# Mutating a nanobody against a TIGR03067 domain-containing protein

The target is a TIGR03067 domain-containing protein from Paludibacter.

Target sequence: MKTLASVAFMLLFALQAYAGKVDGTWKATFGAPDGGQGMEMTFKFATDGDKVTGSIATPQGDMPISNGKITETGFTFEIDFNGTTMKNTGTFKDDDTITLKAEGMPAPDGQDNPGLVLKRQK

Starting nanobody, numbered sequentially along the chain: QVQLQESGGGLVQPGGSLRLSCIASGRTDIIFAMGWFRQVPGKERTFVSGIGWGGGSTYYVNSVKGRFTISRDRAKNTVYLQMNSLKPEDTAVYYCAAYVNFYPYRYWGQGTQVTVSS

Predicted starting complex, target first:
């Protein structure tokens, strides 16, 4: 059931669950699918209420995020990649592990969208 | 959507040098990064080196740092691996990989043999 009161309650509950957890520096390694050495991306996130801000250091260069927000299931944000806005959904596997998945960018033939696994940096 | 063709492998003595090339074709506009992997028979492919296509950041496995240099020529859609001070343990099939978009989707080349032997 999704009344206005129910939506507000679910968002407040999500803020208690996820605000502060997303804050910090997170690393994803790609190029080595078994978790060995590879290329890296570093995600820096901060929260202010239900808003998420930050940036990503990638092999392409640094990219700011936009329209970041806490959601009922984690958080979302957008990046501009080659002129296309990509929407990204983050979910927590545990306090130190985020899975990111994208919309709006098709997978190559024969590949699923595996997402990225982000590990919190200490 | 992206095709990769390696070249430059061969037989070389220890201490020698080789330069691998990999030419990308097809949807090269979506390339995010390129890299090199190597495989010894009976083992999994392992990462050797990578380079960002836009920003140019370079990455190396520790065993090749100081000996191998990755570079790219974006106008020719080509990545290079200069391999100096080659050792017998560098013997492998070397594969070019292209990563497309922000997420870790990959295309592979067919491989080129590098043999370091007396």

All structures and effects on binding here are computed rather than measured, and reflect how a structure prediction model judges the interface.

## Gly52Pro+Gly56Ser+Phe102Val

The binder's Gly52 and Gly56, in CDR2, graze target Pro59, while Phe102 in CDR3 sits among target Met41, Phe43, Ile56, Ile79 and Met86. Is this mutant affinity-enhancing, affinity-reducing or neutral?

It is predicted to be affinity-reducing, so the starting design remains the template for further mutation. Pro52 rests on target Pro59, but Val102 hardly reaches the hydrophobic pocket, and the binder shifts, losing several framework contacts. An underfilled pocket is a plausible cause, though the three mutations cannot be separated.

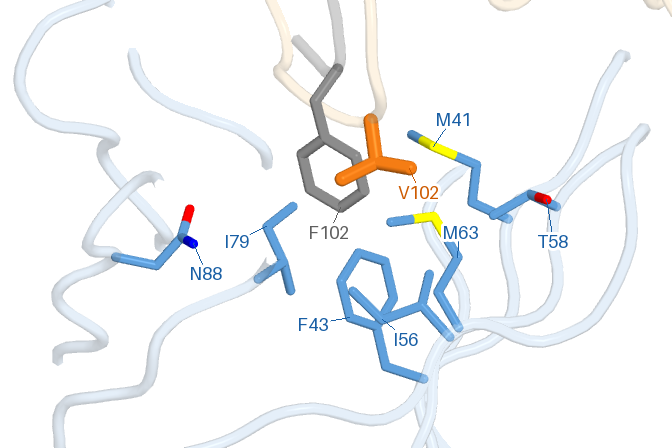
Phe102Val, with the old side chain in gray, the new in orange, and target residues including Met41, Phe43 and Ile79 in blue. These views use one predicted model apiece and draw its polar contacts as dashes; the text goes by what most predictions agree on, which may be fewer bonds.

## Phe32Trp

In the binder's CDR1, Phe32 lies against target Met41, Thr58, Pro59, Gln60 and Phe81. What happens to binding with tryptophan here?

Predicted binding decreases. The mutant cannot be placed reliably on the target, perhaps because the larger ring does not fit.

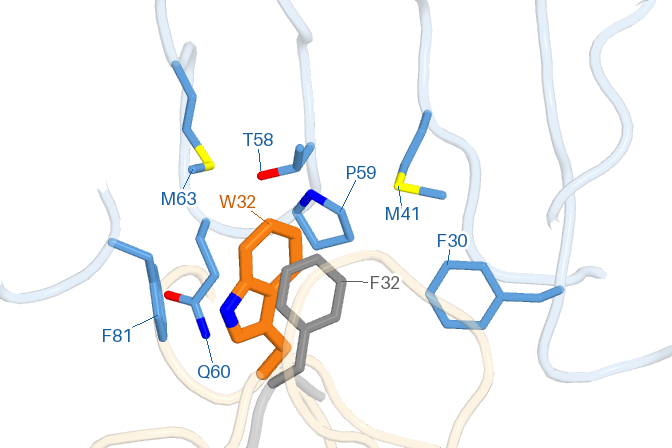
Phe32Trp beside target Met41, Pro59, Gln60 and Phe81.

## Phe32Asn+Phe102Tyr+Tyr105Phe

Binder Phe32 and Phe102 both touch target Met41, while Tyr105 in CDR3 lies along target Ala107, Pro108, Gln111 and Pro114 and hydrogen-bonds to Asn113. Is changing all three expected to increase affinity?

No; a large decrease is expected. No dependable binding arrangement emerges. Polar groups at two hydrophobic sites may be responsible, but no single mutation can be blamed.

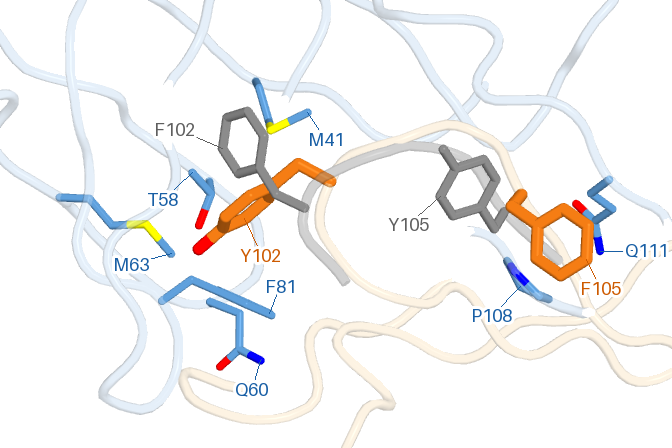
Phe102Tyr and Tyr105Phe, overlaid on the template's pose, near target Met41, Phe81 and Pro108.

## Gly54Ile

The binder's Gly54, in CDR2, only brushes target Gln60. Does isoleucine enhance affinity, reduce it or leave it alone?

It reduces predicted affinity. Ile54 contacts target Gln60, and the backbones of binder residues 54 and 32 hydrogen-bond to that glutamine. However, binder Gly55 loses its own bond to it, and Tyr103 loses contact with target Met86. The loop may need glycine's freedom to bend.

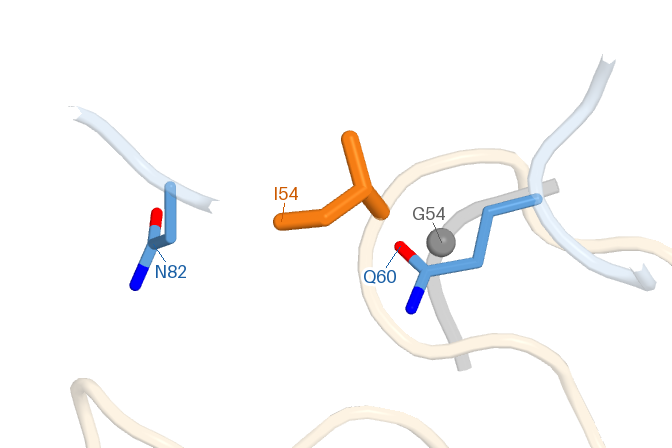
Gly54Ile with target Gln60 and Asn82.

## Tyr99Phe+Val100Pro+Arg106His

In the binder's CDR3, Tyr99 rests on target Phe30 and Met39, Val100 skims target Pro108, and Arg106 makes a backbone hydrogen bond to target Gln111. How does binding respond to the three mutations?

Predicted binding increases, and this mutant becomes the template. Phe99 keeps the tyrosine's partners, while Pro100 and His106 have no lasting target contact. Binder Asn101 gains target Phe81, a backbone bond to target Gln60 passes from Gly55 to Phe32, and Tyr105 loses its bond to target Asn113. Proline may stiffen the loop, or phenylalanine may better suit its nonpolar neighbors, but neither idea is tested alone.

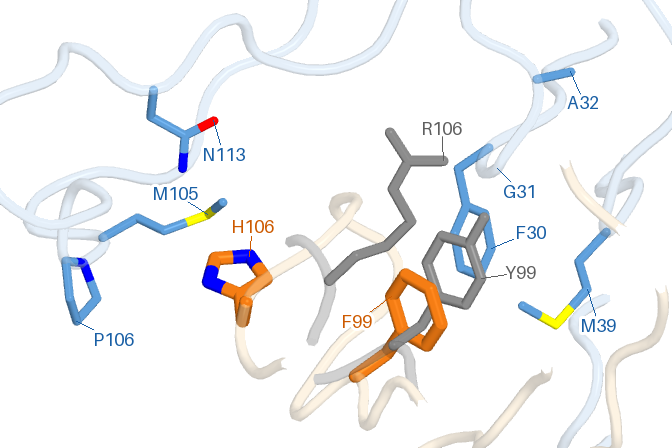
Tyr99Phe and Arg106His with target Phe30, Met39 and Asn113.

## Ser57Ile

Ser57 in the binder's CDR2 leans on target Pro59. Should isoleucine raise affinity?

Yes, an increase is expected, and Ser57Ile joins the template. Ile57 keeps that contact and adds a backbone-to-backbone hydrogen bond with the proline, while binder Tyr59 gains contact with target Glu40. A branched, nonpolar side chain probably suits the proline ring and favors an extended backbone that can make the bond.

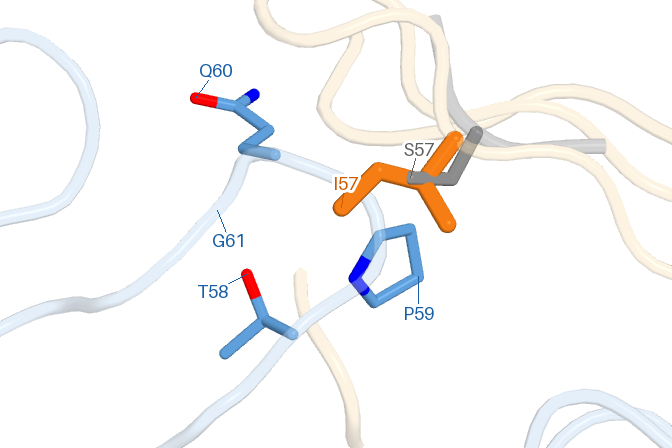
Ser57Ile alongside target Thr58, Pro59 and Gln60.

## Phe32Leu

Binder Phe32 now touches target Phe30, Thr58, Pro59, Gln60 and Phe81, with a backbone bond to Gln60. Would you class leucine as enhancing, reducing or neutral for affinity?

The prediction is strongly affinity-reducing. Leu32 retains only target Gln60 and Phe81, and binder Phe102 loses target Phe30 and Phe81. Since tryptophan also falls short, the site seems to need the phenyl ring's size and shape as well as its hydrophobicity.

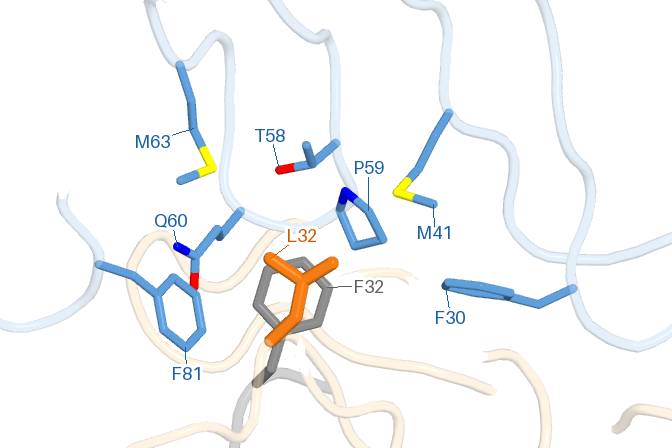
Phe32Leu among target Phe30, Pro59, Gln60 and Phe81.

## Phe102Gly

In this template, binder Phe102 is surrounded by target Phe30, Met41, Phe43, Ile56, Ile79, Phe81, Met86 and Leu116. What happens when its side chain is removed?

Modelled binding drops sharply, and the binder's position becomes uncertain. Glycine would leave the pocket empty, which suggests that the ring is a main anchor.

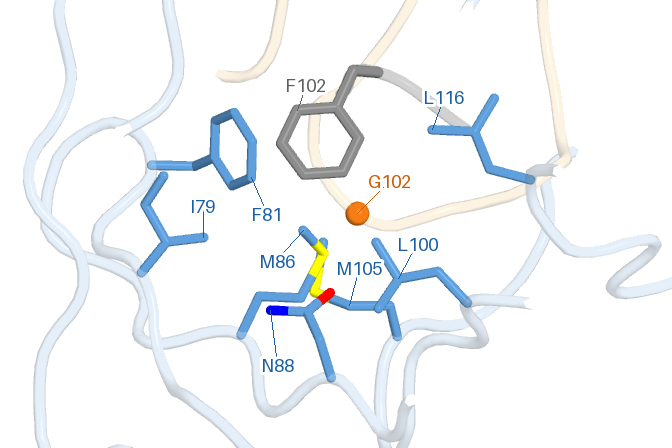
Phe102Gly, overlaid on the template's pose, with target Ile79, Phe81, Met86 and Leu116.

## Phe32Asp

The ring of binder Phe32 has largely nonpolar neighbors, including target Phe30, Pro59 and Phe81. Is aspartate expected to improve affinity?

No; a steep decrease is expected. There is no trustworthy pose to inspect, but a carboxylate here would probably shed water without finding a compensating positive charge.

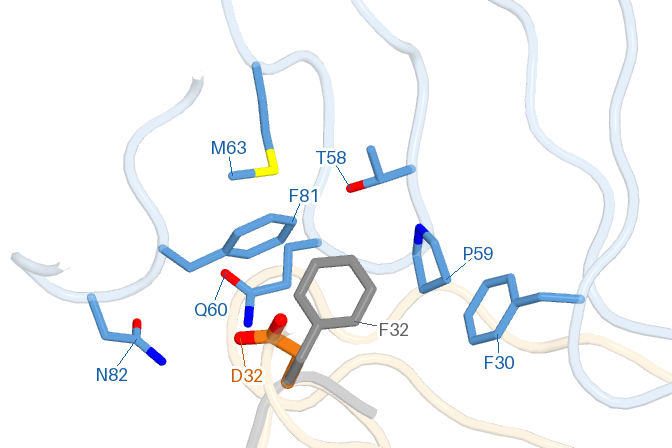
Phe32Asp, overlaid on the template's pose, near target Phe30, Pro59 and Phe81.

## Tyr105Trp

Binder Tyr105 lies against target Ala107, Pro108, Asn113 and Pro114. Is tryptophan affinity-enhancing, affinity-reducing or neutral?

It is computed to reduce affinity greatly. Trp105 trades target Pro114 for Met105. Elsewhere, binder Gly54 and Gly55 gain backbone bonds to target Gln60, but Asn62 loses its backbone bond to target Gln37 and Tyr59 leaves target Glu40. Such distant changes suggest that the bulkier ring disturbs how the whole binder sits.

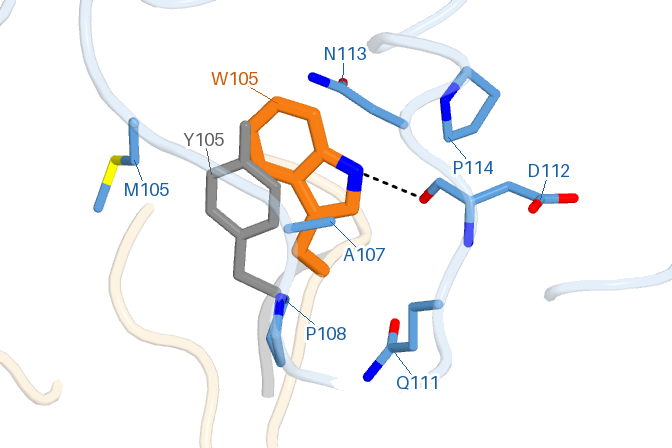
Tyr105Trp with target Met105, Pro108, Asn113 and Pro114.

## Tyr105Leu

Leucine puts a smaller, nonpolar side chain where binder Tyr105 meets the target stretch from Ala107 to Pro114. What does binding do?

Predicted binding stays about the same, and the template keeps tyrosine. Leu105 has no persistent target contact, and binder Phe102 loses three aromatic partners. The contacts do not explain this tolerance, but the tyrosine ring appears dispensable.

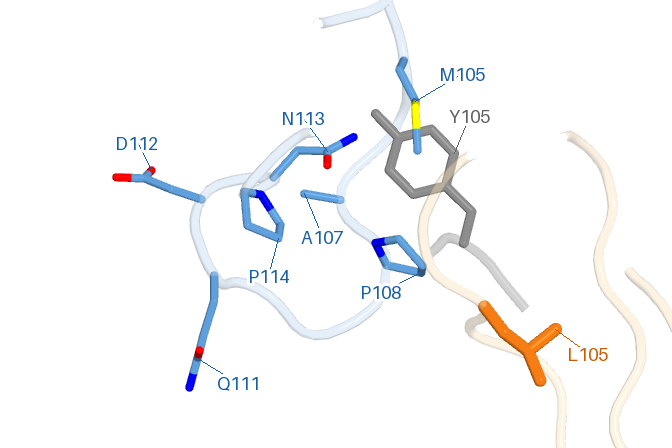
Tyr105Leu near target Ala107, Pro108 and Pro114.

## Gly55Ser

The binder's Gly55, in CDR2, lightly touches target Pro59 and Gln60. Is serine expected to strengthen binding?

No; a large loss is expected. Ser55 hydrogen-bonds to the backbone of target Pro59, but binder Ile57 loses both its bond and its packing there. The new bond seems to displace a more valuable interaction.

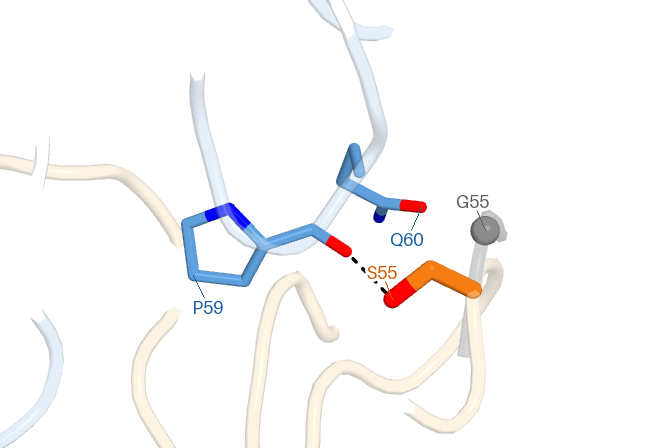
Gly55Ser beside target Pro59 and Gln60.

## Phe102Arg

Binder Phe102 occupies the pocket that includes target Ile79, Phe81 and Met86. Does arginine enhance affinity, reduce it or make no difference?

It reduces predicted affinity severely, leaving no credible pose. Arginine has bulk, but its charge is probably too costly to bury among these hydrophobic residues.

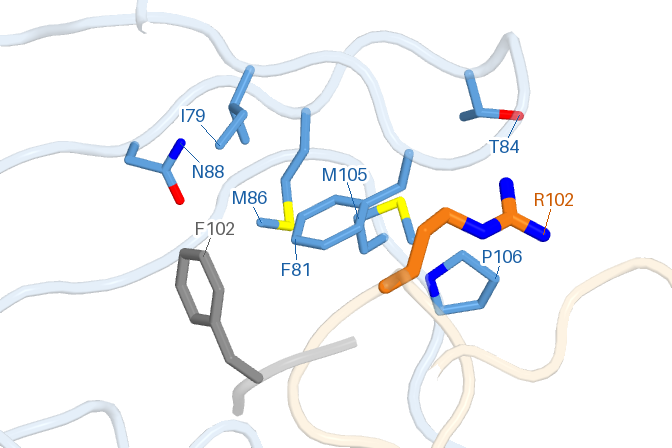
Phe102Arg, overlaid on the template's pose, with target Ile79, Phe81 and Met86.

## Tyr105Asp

Binder Tyr105 touches only uncharged target residues: Ala107, Pro108, Asn113 and Pro114. What happens to binding with aspartate in its place?

Binding is predicted to decrease. Asp105 keeps only target Pro108, and although backbone bonds form elsewhere, binder Asn101 and Phe102 both lose target Phe81. Because leucine is tolerated, the charge is a likelier cause than the missing ring.

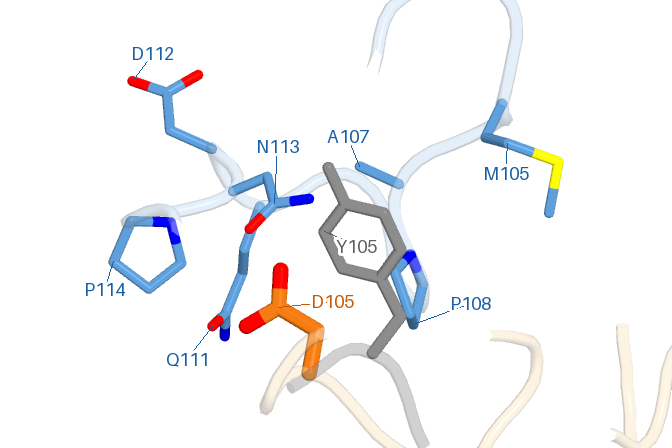
Tyr105Asp with target Pro108, Asp112 and Asn113.

## Pro104Gly

Pro104 in the binder's CDR3 sits against target Pro114. Should glycine increase affinity?

Yes, a gain is expected, and Pro104Gly is carried into the template. Gly104 merely grazes target Phe30, while binder Ala33 gains contact with target Pro59. These contacts explain little; a freer backbone may let neighboring Phe102 and Tyr103 settle with less strain.

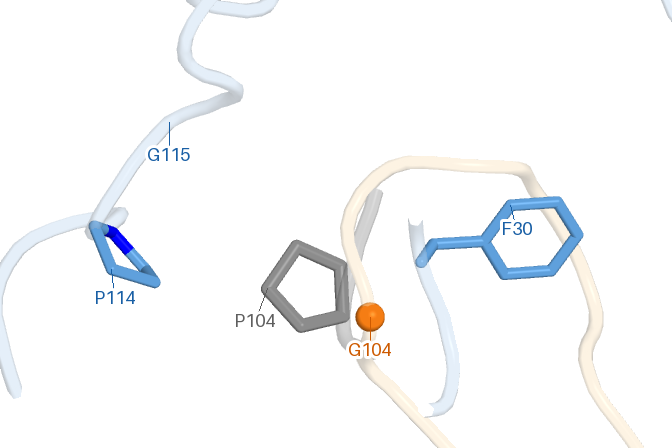
Pro104Gly near target Phe30, Pro114 and Gly115.

## Gly104Ile

The binder's Gly104 makes only slight contact with target Phe30. Is isoleucine here enhancing, reducing or neutral?

It is predicted to reduce affinity, so glycine stays. Ile104 restores contact with target Pro114, but binder Ala33 loses target Pro59 and Tyr103 loses target Gly115. Proline and isoleucine both reach Pro114 and both trail glycine, so flexibility or small size seems to matter more than that contact.

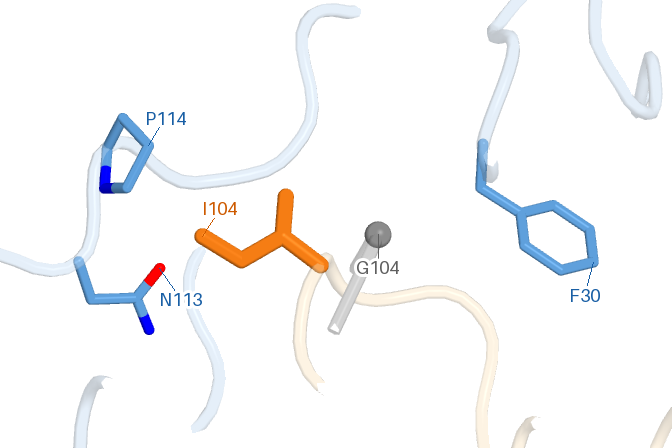
Gly104Ile with target Phe30, Asn113 and Pro114.

## Gly56Ile

Binder Gly56, next to Ile57 in CDR2, just reaches target Pro59. How does binding change with a second isoleucine?

Computed binding falls steeply, and no reliable complex emerges. With no contacts to consult, one possibility is that this turn needs a backbone shape that isoleucine resists.

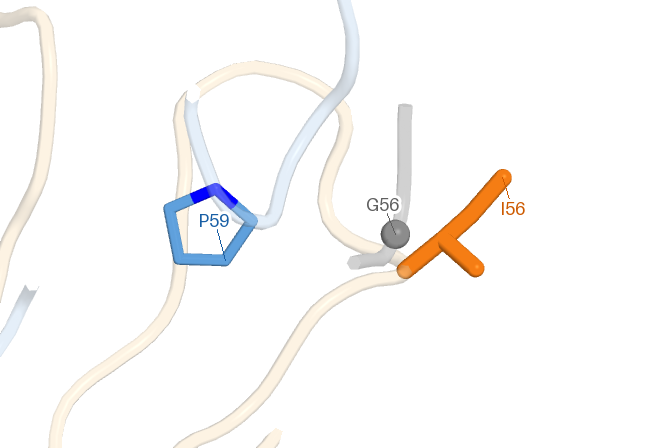
Gly56Ile beside target Pro59.

## Phe32His+Phe99Val+Phe102Leu

Binder Phe32 lies by target Pro59 and Phe81, Phe99 covers target Gly31 and Met39, and Phe102 fills the pocket; all three touch target Phe30. Is replacing them together expected to raise affinity?

No; a large decrease is expected, and the template stands. The mutant has no well-defined placement. Dismantling the aromatic cluster is the likely cause, though each mutation's share is unknown.

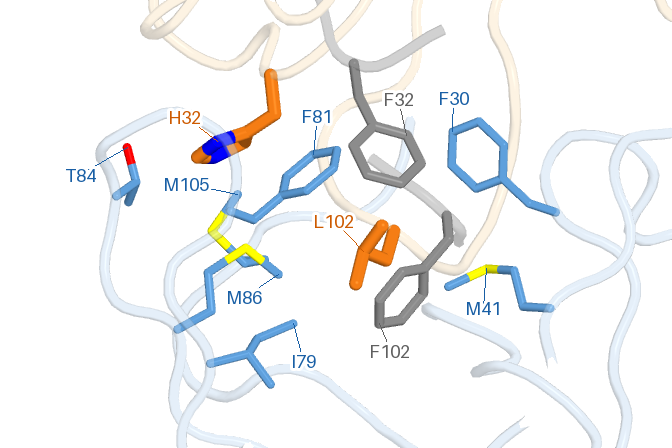
Phe102Leu and Phe32His among target Phe30, Met41, Ile79 and Phe81.

## What the predictions favor

The best design is Ser57Ile+Tyr99Phe+Val100Pro+Pro104Gly+Arg106His. Its interface is modelled with confidence, and its predicted binding is far better than the starting nanobody's.

Final sequence: QVQLQESGGGLVQPGGSLRLSCIASGRTDIIFAMGWFRQVPGKERTFVSGIGWGGGITYYVNSVKGRFTISRDRAKNTVYLQMNSLKPEDTAVYYCAAFPNFYGYHYWGQGTQVTVSS

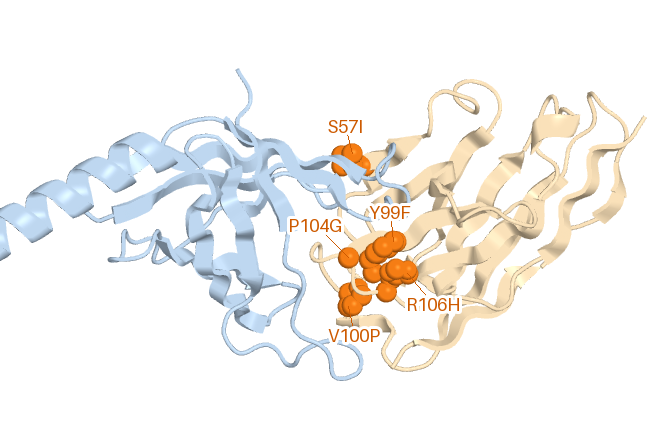
The final complex, with the target in pale blue, the binder in pale orange and the side chains that differ from the start as orange spheres.

Above all, the predictions favor phenylalanine at binder positions 102 and 32, one filling the hydrophobic pocket and the other lying against target Phe30, Pro59 and Phe81. Binder Tyr103, hydrogen-bonded to target Asn88, and framework Phe37 and Phe47 extend the modelled interface, although none is tested by mutation.

Around these anchors, the predictions favor nonpolar Ile57 against target Pro59, a flexible glycine at 104, and Phe99, Pro100 and His106 as a group. Binder position 105 accepts tyrosine or leucine.

They disfavor charge or a change of size at 32 and 102, tryptophan or aspartate at 105, and the side chains tried in place of glycines 54 to 56, even when a new hydrogen bond results.